Biochemist: The target is the bacterial citrate lyase acyl carrier protein: MELKVAAVAGTTDKNDIFISIEPSSQGIEISLKSKVMEQFGDNIRETIENTLKDMGISSAKIEAEDNGAVEVVIMSRVQTAVMRSAQSTKYIWK

The starting binder is a nanobody: QVQLVESGGGLVQAEGSLRLSCLVSGDNVELPLAGWYRQAPGKQREFVARIYHSGSTDYADSVRGRFTISKDNSKKTLYLQMGSLQPEDTAVYYCRLVDEGLYWGQGTQVTVSS

Predicted complex (target, then binder):
Amino acid sequence: MELKVAAVAGTTDKNDIFISIEPSSQGIEISLKSKVMEQFGDNIRETIENTLKDMGISSAKIEAEDNGAVEVVIMSRVQTAVMRSAQSTKYIWK
Amino acid sequence: QVQLVESGGGLVQAEGSLRLSCLVSGDNVELPLAGWYRQAPGKQREFVARIYHSGSTDYADSVRGRFTISKDNSKKTLYLQMGSLQPEDTAVYYCRLVDEGLYWGQGTQVTVSS
Repeated sequence: MELKVAAVAGTTDKNDIFISIEPSSQGIEISLKSKVMEQFGDNIRETIENTLKDMGISSAKIEAEDNGAVEVVIMSRVQTAVMRSAQSTKYIWK
Repeated sequence: QVQLVESGGGLVQAEGSLRLSCLVSGDNVELPLAGWYRQAPGKQREFVARIYHSGSTDYADSVRGRFTISKDNSKKTLYLQMGSLQPEDTAVYYCRLVDEGLYWGQGTQVTVSS
């Protein structure tokens, strides 16, 4: 799957994560801030990376702000952002 | 129809200071994720500073401690306070907004003379 345009998903609300994605040629780069950064920041980053890789994305620039999203919400927002960026509806969840 | 207009650039001597402003206009615009980038002659555009909805910030290592990003949500304005300027800071500075998509301003020139 190839990213074509910049896109966003999610919100900055409580229990959500705001995701911005754009195409890149420099591998996966993630800028993350989280209200639970010290305890869960590495886990959140890993969830974002693994979701990208599972969707076949090897290069992207991600900016994310987490306000306490659980793992399944993080995965869902990343998937939505990827599909919007790739301008594709064929990669549907599960 | 989100528009970004930078201002505050100009010529300044080394060790001087400048404050850049970026006015964001458009219907129901909020500042969930905003930042500054710059492009020097012959170089690629590079990250300078970012501010998140929470107010948390990131800086490039080359400007950390000298530059301060801030925002005023009531005025829909993003700022970059630049201090201890050096000739290497000479570039066109762009503001960037992430909202429903990515938006860029047209840029403002900063020139630091020795």

Structural biologist: Every structure and verdict on binding here is a prediction from a modelled interface, not a measurement.

Biochemist: Numbering each chain sequentially, the first round changes the binder's Y to N at position 52, in CDR2. What happens?

Structural biologist: It ranks far worse than the start. The tyrosine rests against the target's K33 and E65, whereas with asparagine the binder cannot be placed reliably. A short polar side chain probably cannot replace the ring's broad surface.

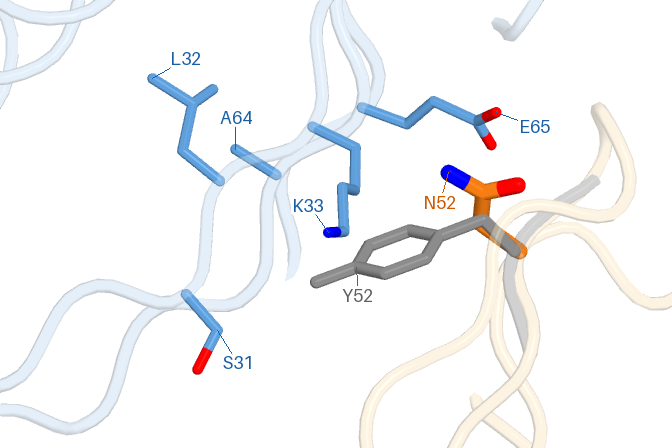
Y to N at position 52, overlaid on the earlier pose, with the old side chain gray, the new one orange and target residues, including K33 and E65, blue. Each close-up shows one of several predicted models, with close polar atoms joined by dashes; some don't hold up in repeat predictions, and the text doesn't count them.

Biochemist: What about S to Q at position 56, also in CDR2?

Structural biologist: That ranks far worse. The serine sits against the target's K33, and the variant has no dependable binding arrangement. Glutamine may add length without a charge to complement the lysine.

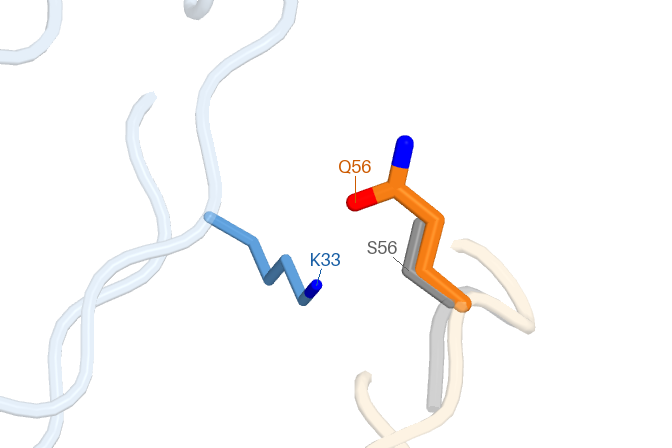
S to Q at position 56, overlaid on the earlier pose beside target K33.

Biochemist: Next come two CDR2 substitutions, R to G at position 50 and D to H at position 58.

Structural biologist: Together they rank far worse. The binder's R50 forms a hydrogen bond to target S31 and a salt bridge to E63, while its D58 pairs with target K33. Removing both charges may explain why no convincing complex emerges, but I cannot divide the blame.

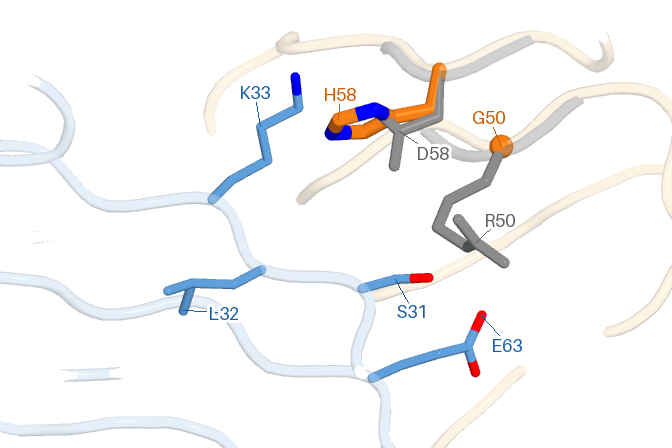
R to G at position 50 and D to H at position 58, overlaid near target S31, K33 and E63.

Biochemist: And in CDR3, D to L at position 99 with L to K at position 102?

Structural biologist: The pair ranks far worse, and its placement is uncertain. Originally, binder D99 only grazes target V8 and F18, and binder L102 lies against target A6. Lysine may suit that nonpolar contact poorly, though either substitution could be responsible.

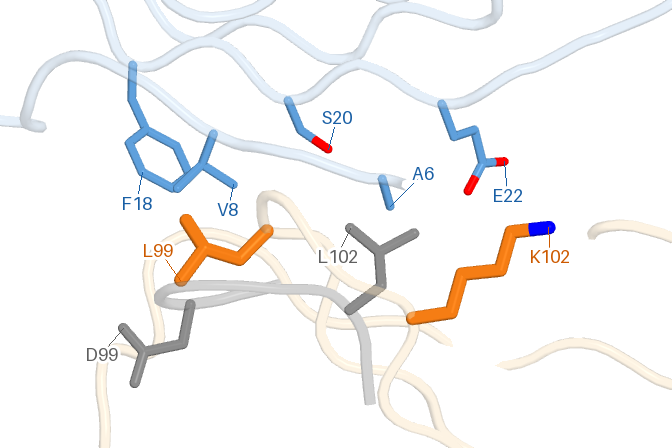
D to L at position 99 and L to K at position 102, overlaid near target A6, V8 and F18.

Biochemist: Staying in CDR3, how about R to Y at position 96 with L to F at position 102?

Structural biologist: This also ranks far worse, with no trustworthy pose. Tyrosine cannot reproduce the arginine's salt bridges to target E22 and E63, and phenylalanine puts a rigid ring where leucine meets target A6. Both could contribute.

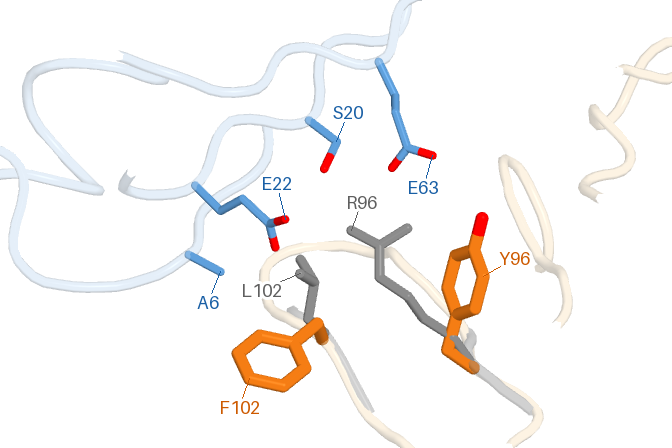
R to Y at position 96 and L to F at position 102, overlaid near target A6, E22 and E63.

Biochemist: What does L to F at position 33, in CDR1, do?

Structural biologist: It makes the design rank far worse. Leucine fits against the target's F18 and E63. The variant's contacts cannot be read with confidence, but I suspect there is too little room for a ring.

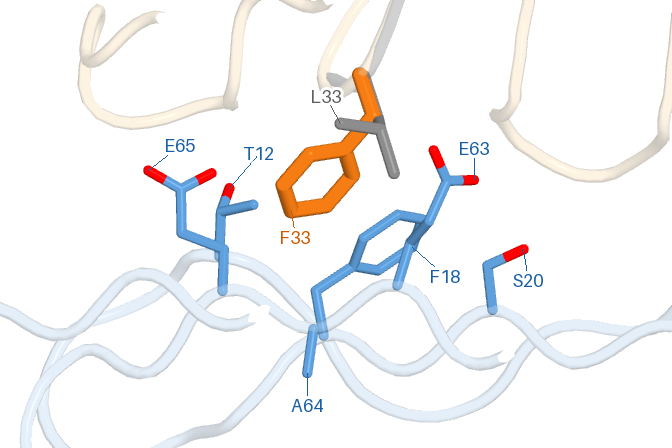
L to F at position 33, overlaid near target F18 and E63.

Biochemist: And next door, P to Y at position 32?

Structural biologist: Again the design ranks far worse, so the start remains the incumbent. Proline offers a compact surface to target F18, while the tyrosine variant finds no clear placement. Its bulk may be hard to accommodate.

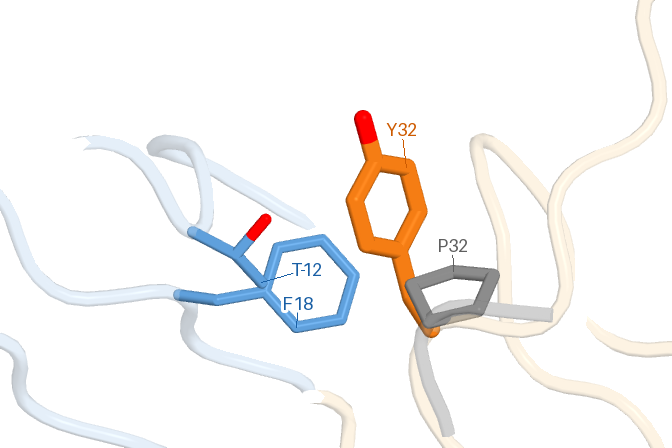
P to Y at position 32, overlaid near target T12 and F18.

Biochemist: The next round combines L to I at position 33 with Y to W at position 52.

Structural biologist: That ranks better and becomes the incumbent. Isoleucine keeps the contacts with target F18 and E63. Tryptophan retains target K33 and E65 and also reaches S31, L32 and A64, although binder D58 loses its salt bridge to K33. The larger ring plausibly helps by covering more of the target's strands, but neither substitution is tested alone.

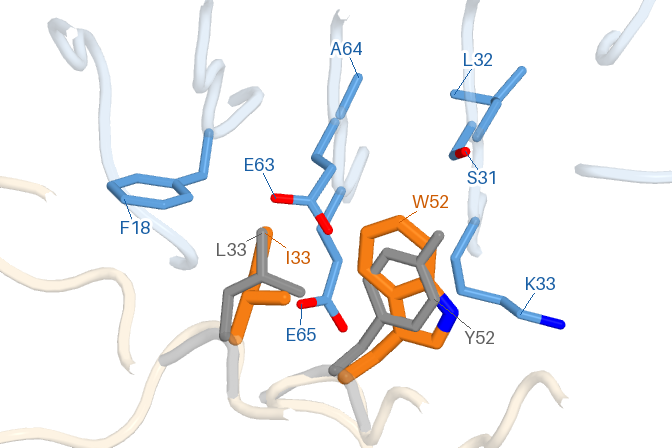
L to I at position 33 and Y to W at position 52, with target F18, S31 to K33 and E63 to E65.

Biochemist: From there, what about W to S at position 52?

Structural biologist: Serine ranks far worse. The ring spanning target S31 to K33, A64 and E65 is gone, and the pose becomes unreliable. As with asparagine, this suggests the position needs a large aromatic surface.

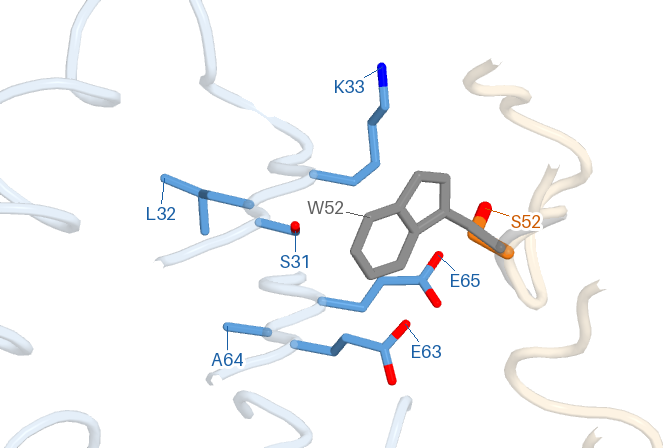
W to S at position 52, overlaid near target S31 to K33 and E63 to E65.

Biochemist: How does G to P at position 101, in CDR3, fare?

Structural biologist: It ranks far worse, without a well-defined complex. Glycine only brushes target V8, so contacts explain little. Proline may forbid a backbone shape the loop needs.

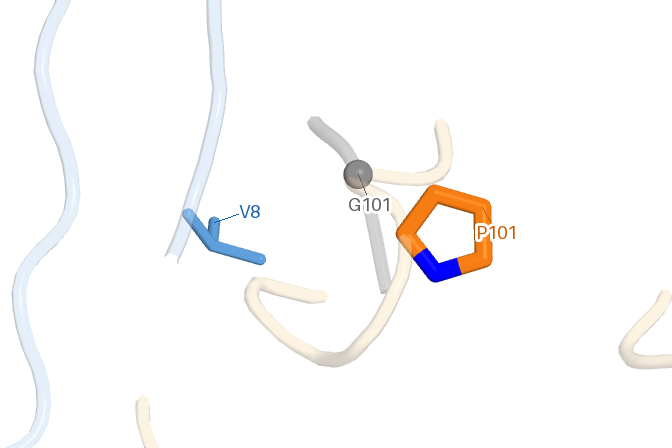
G to P at position 101, with target V8.

Biochemist: And V to K at position 98, in the same loop?

Structural biologist: Lysine ranks far worse, despite making more contacts. It keeps valine's contact with target F18 and adds a hydrogen bond to S20 and salt bridges to E22 and E63. However, the binder's R96 loses its bridge to E63, its I33 loses contact there too, and its L102 trades target E22 for V8. Lysine seems to compete for acidic partners that are already engaged.

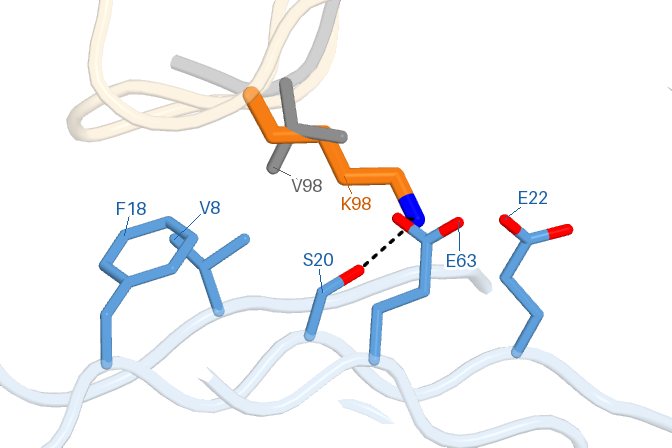
V to K at position 98, with target F18, S20, E22 and E63.

Biochemist: What comes of P to S at position 32 together with R to S at position 50?

Structural biologist: They rank about the same as the incumbent and are not kept. Binder S32 still touches target F18, but binder S50 has no stable contact to replace the salt bridge to target E63. Elsewhere, the binder's Y37 gains a hydrogen bond to target K61, its D58 bridges to target K33 again, and its W52 loses target L32. These shifts may cancel, so R50 appears replaceable in this setting.

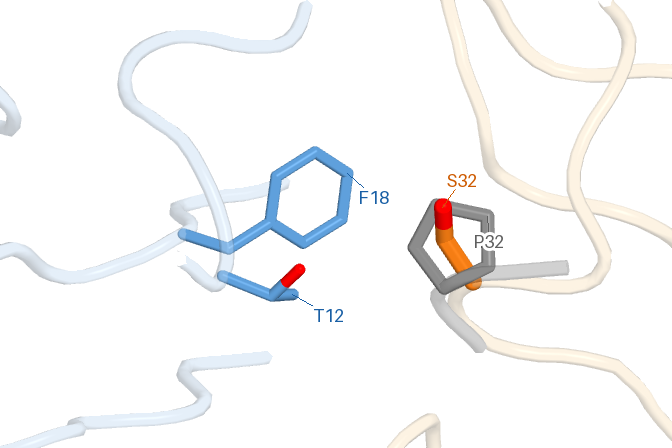
P to S at position 32, with target T12 and F18.

Biochemist: What about S to D at position 56?

Structural biologist: Aspartate ranks better and is carried forward. It lies against target K33 as serine does, and adds a salt bridge to it. Given the glutamine result, a short, negatively charged side chain seems well matched to this lysine, which binder D58 no longer pairs with in the incumbent.

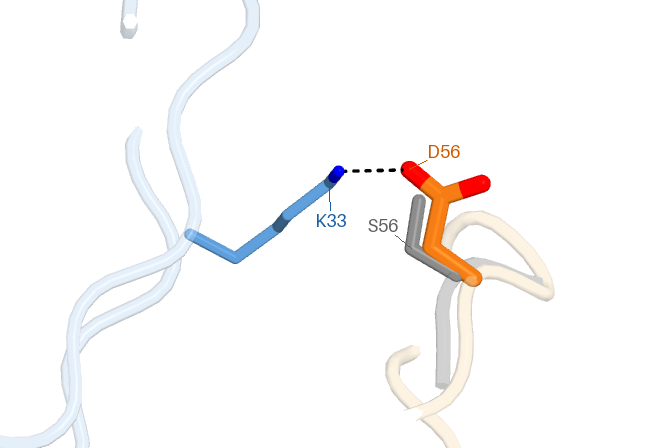
S to D at position 56, with target K33.

Biochemist: Next is V to A at position 98.

Structural biologist: The ranking is essentially unchanged, and valine stays. Both side chains touch target F18, so a small nonpolar group appears sufficient.

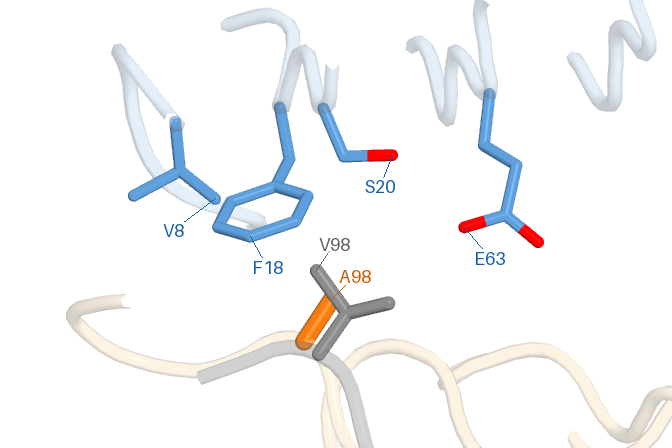
V to A at position 98, with target V8, F18, S20 and E63.

Biochemist: And D to W at position 99?

Structural biologist: This ranks far better, giving a new incumbent. The contacts do not explain it: tryptophan, like aspartate, only skims target V8 and F18, and binder I33 loses its contact with target E63. Removing a charge beside a nonpolar patch, or steadying CDR3, might help, but that is conjecture.

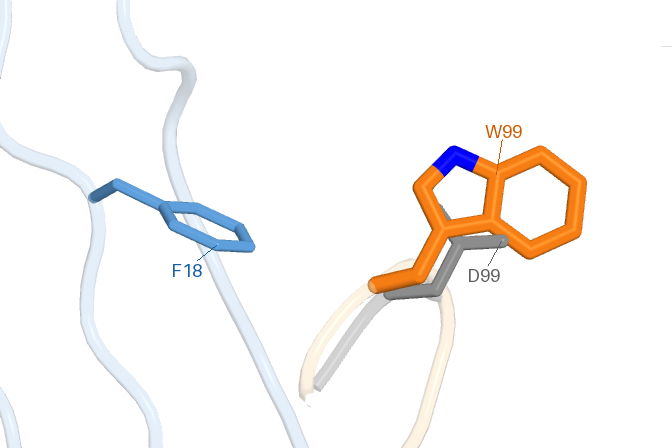
D to W at position 99, with target F18.

Biochemist: What does R to N at position 96 do?

Structural biologist: It ranks worse. Arginine forms salt bridges with target E22 and E63, whereas asparagine holds no lasting contact. Being short and neutral, it presumably lacks both the reach and the charge these glutamates favor.

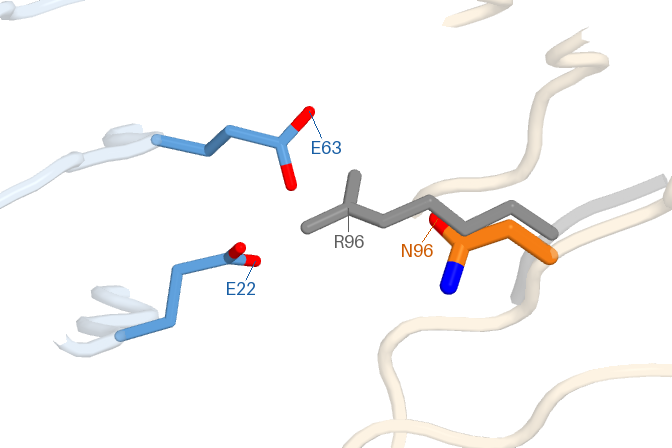
R to N at position 96, with target E22 and E63.

Biochemist: How about S to D at position 54, in CDR2, with W to P at position 99?

Structural biologist: The combination ranks far worse. Serine's backbone hydrogen bond with target E65 gives way to an aspartate that bridges to target K33 but sits near E65's like charge. Proline grazes target V8 and no longer F18. Binder I33 also regains target E63, while binder L102 loses target E22. Charge repulsion, the missing tryptophan or a distorted loop could each matter.

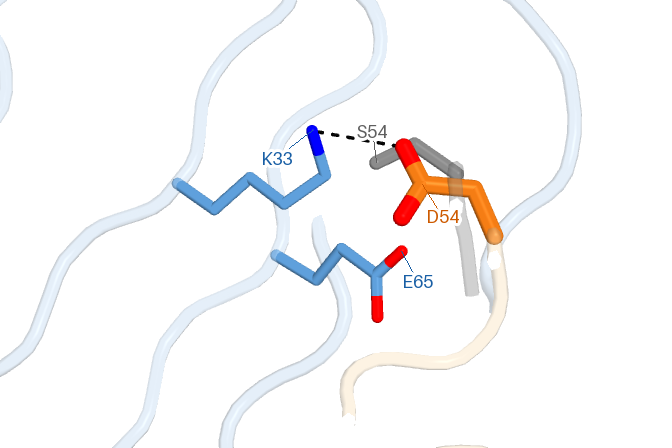
S to D at position 54, with target K33 and E65.

Biochemist: And E to R at position 30, in CDR1?

Structural biologist: It ranks about level with the incumbent, which stays. Neither residue engages the target consistently, which probably explains why reversing the charge matters so little.

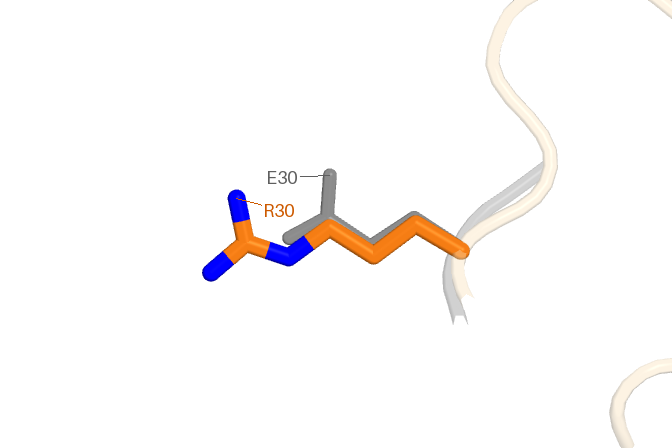
E to R at position 30, with no target residue near enough to draw.

Biochemist: What happens with L to W at position 102?

Structural biologist: That design ranks far worse. Tryptophan keeps leucine's contacts with target A6 and E22 and adds a hydrogen bond to S20. Binder I33 and W52 gain contact with target E63, and binder R50 gains a hydrogen bond to target S31. Yet binder R96 loses its salt bridge to E22, so the bulky ring may disrupt more than it contributes.

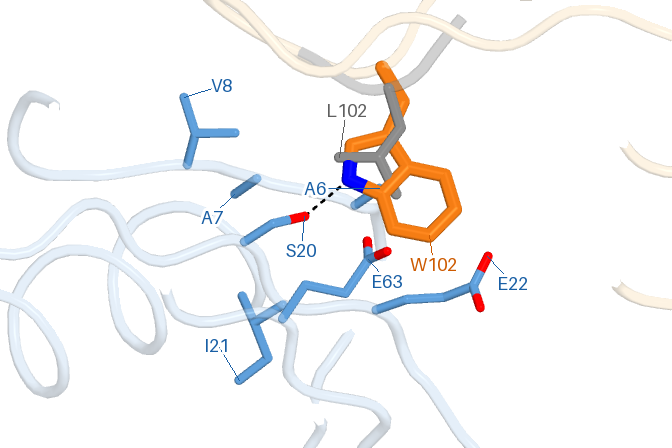
L to W at position 102, with target A6, S20, E22 and E63.

Biochemist: Which design is best overall?

Structural biologist: The one carrying L to I at position 33, Y to W at position 52, S to D at position 56 and D to W at position 99. It ranks far better than the start, and its interface is confidently predicted: QVQLVESGGGLVQAEGSLRLSCLVSGDNVELPIAGWYRQAPGKQREFVARIWHSGDTDYADSVRGRFTISKDNSKKTLYLQMGSLQPEDTAVYYCRLVWEGLYWGQGTQVTVSS

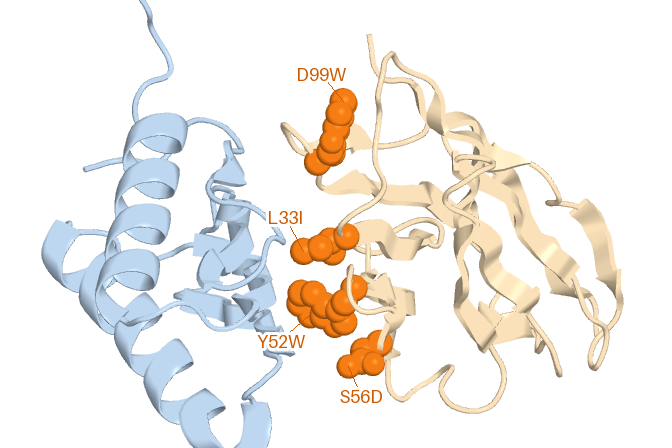
The whole final complex, with the target pale blue, the binder pale orange and side chains that differ from the start as orange spheres.

Biochemist: So what does this target want from a binder?

Structural biologist: In CDR2, the predictions favor a large aromatic at position 52, lying across the target's strands around K33 and E65, and a short acid at 56 to pair with K33. The binder's H53 and S54 supply backbone hydrogen bonds with target E65. Arginine at 96 is favored for target E22 and E63, while the binder's R50, which also pairs with E63, seems less essential.

Around target F18, they favor compact side chains at binder positions 32 and 98 and a branched aliphatic one at 33. Leucine suits 102, against target A6 and E22, and tryptophan is strongly preferred to aspartate at 99, for unclear reasons.

They argue against small polar residues at 52, glutamine at 56, aromatic rings at 32, 33 or 102, lysine at 98 and proline at 101. Be wary, too, of extra contacts that cost the binder's R96 one of its salt bridges.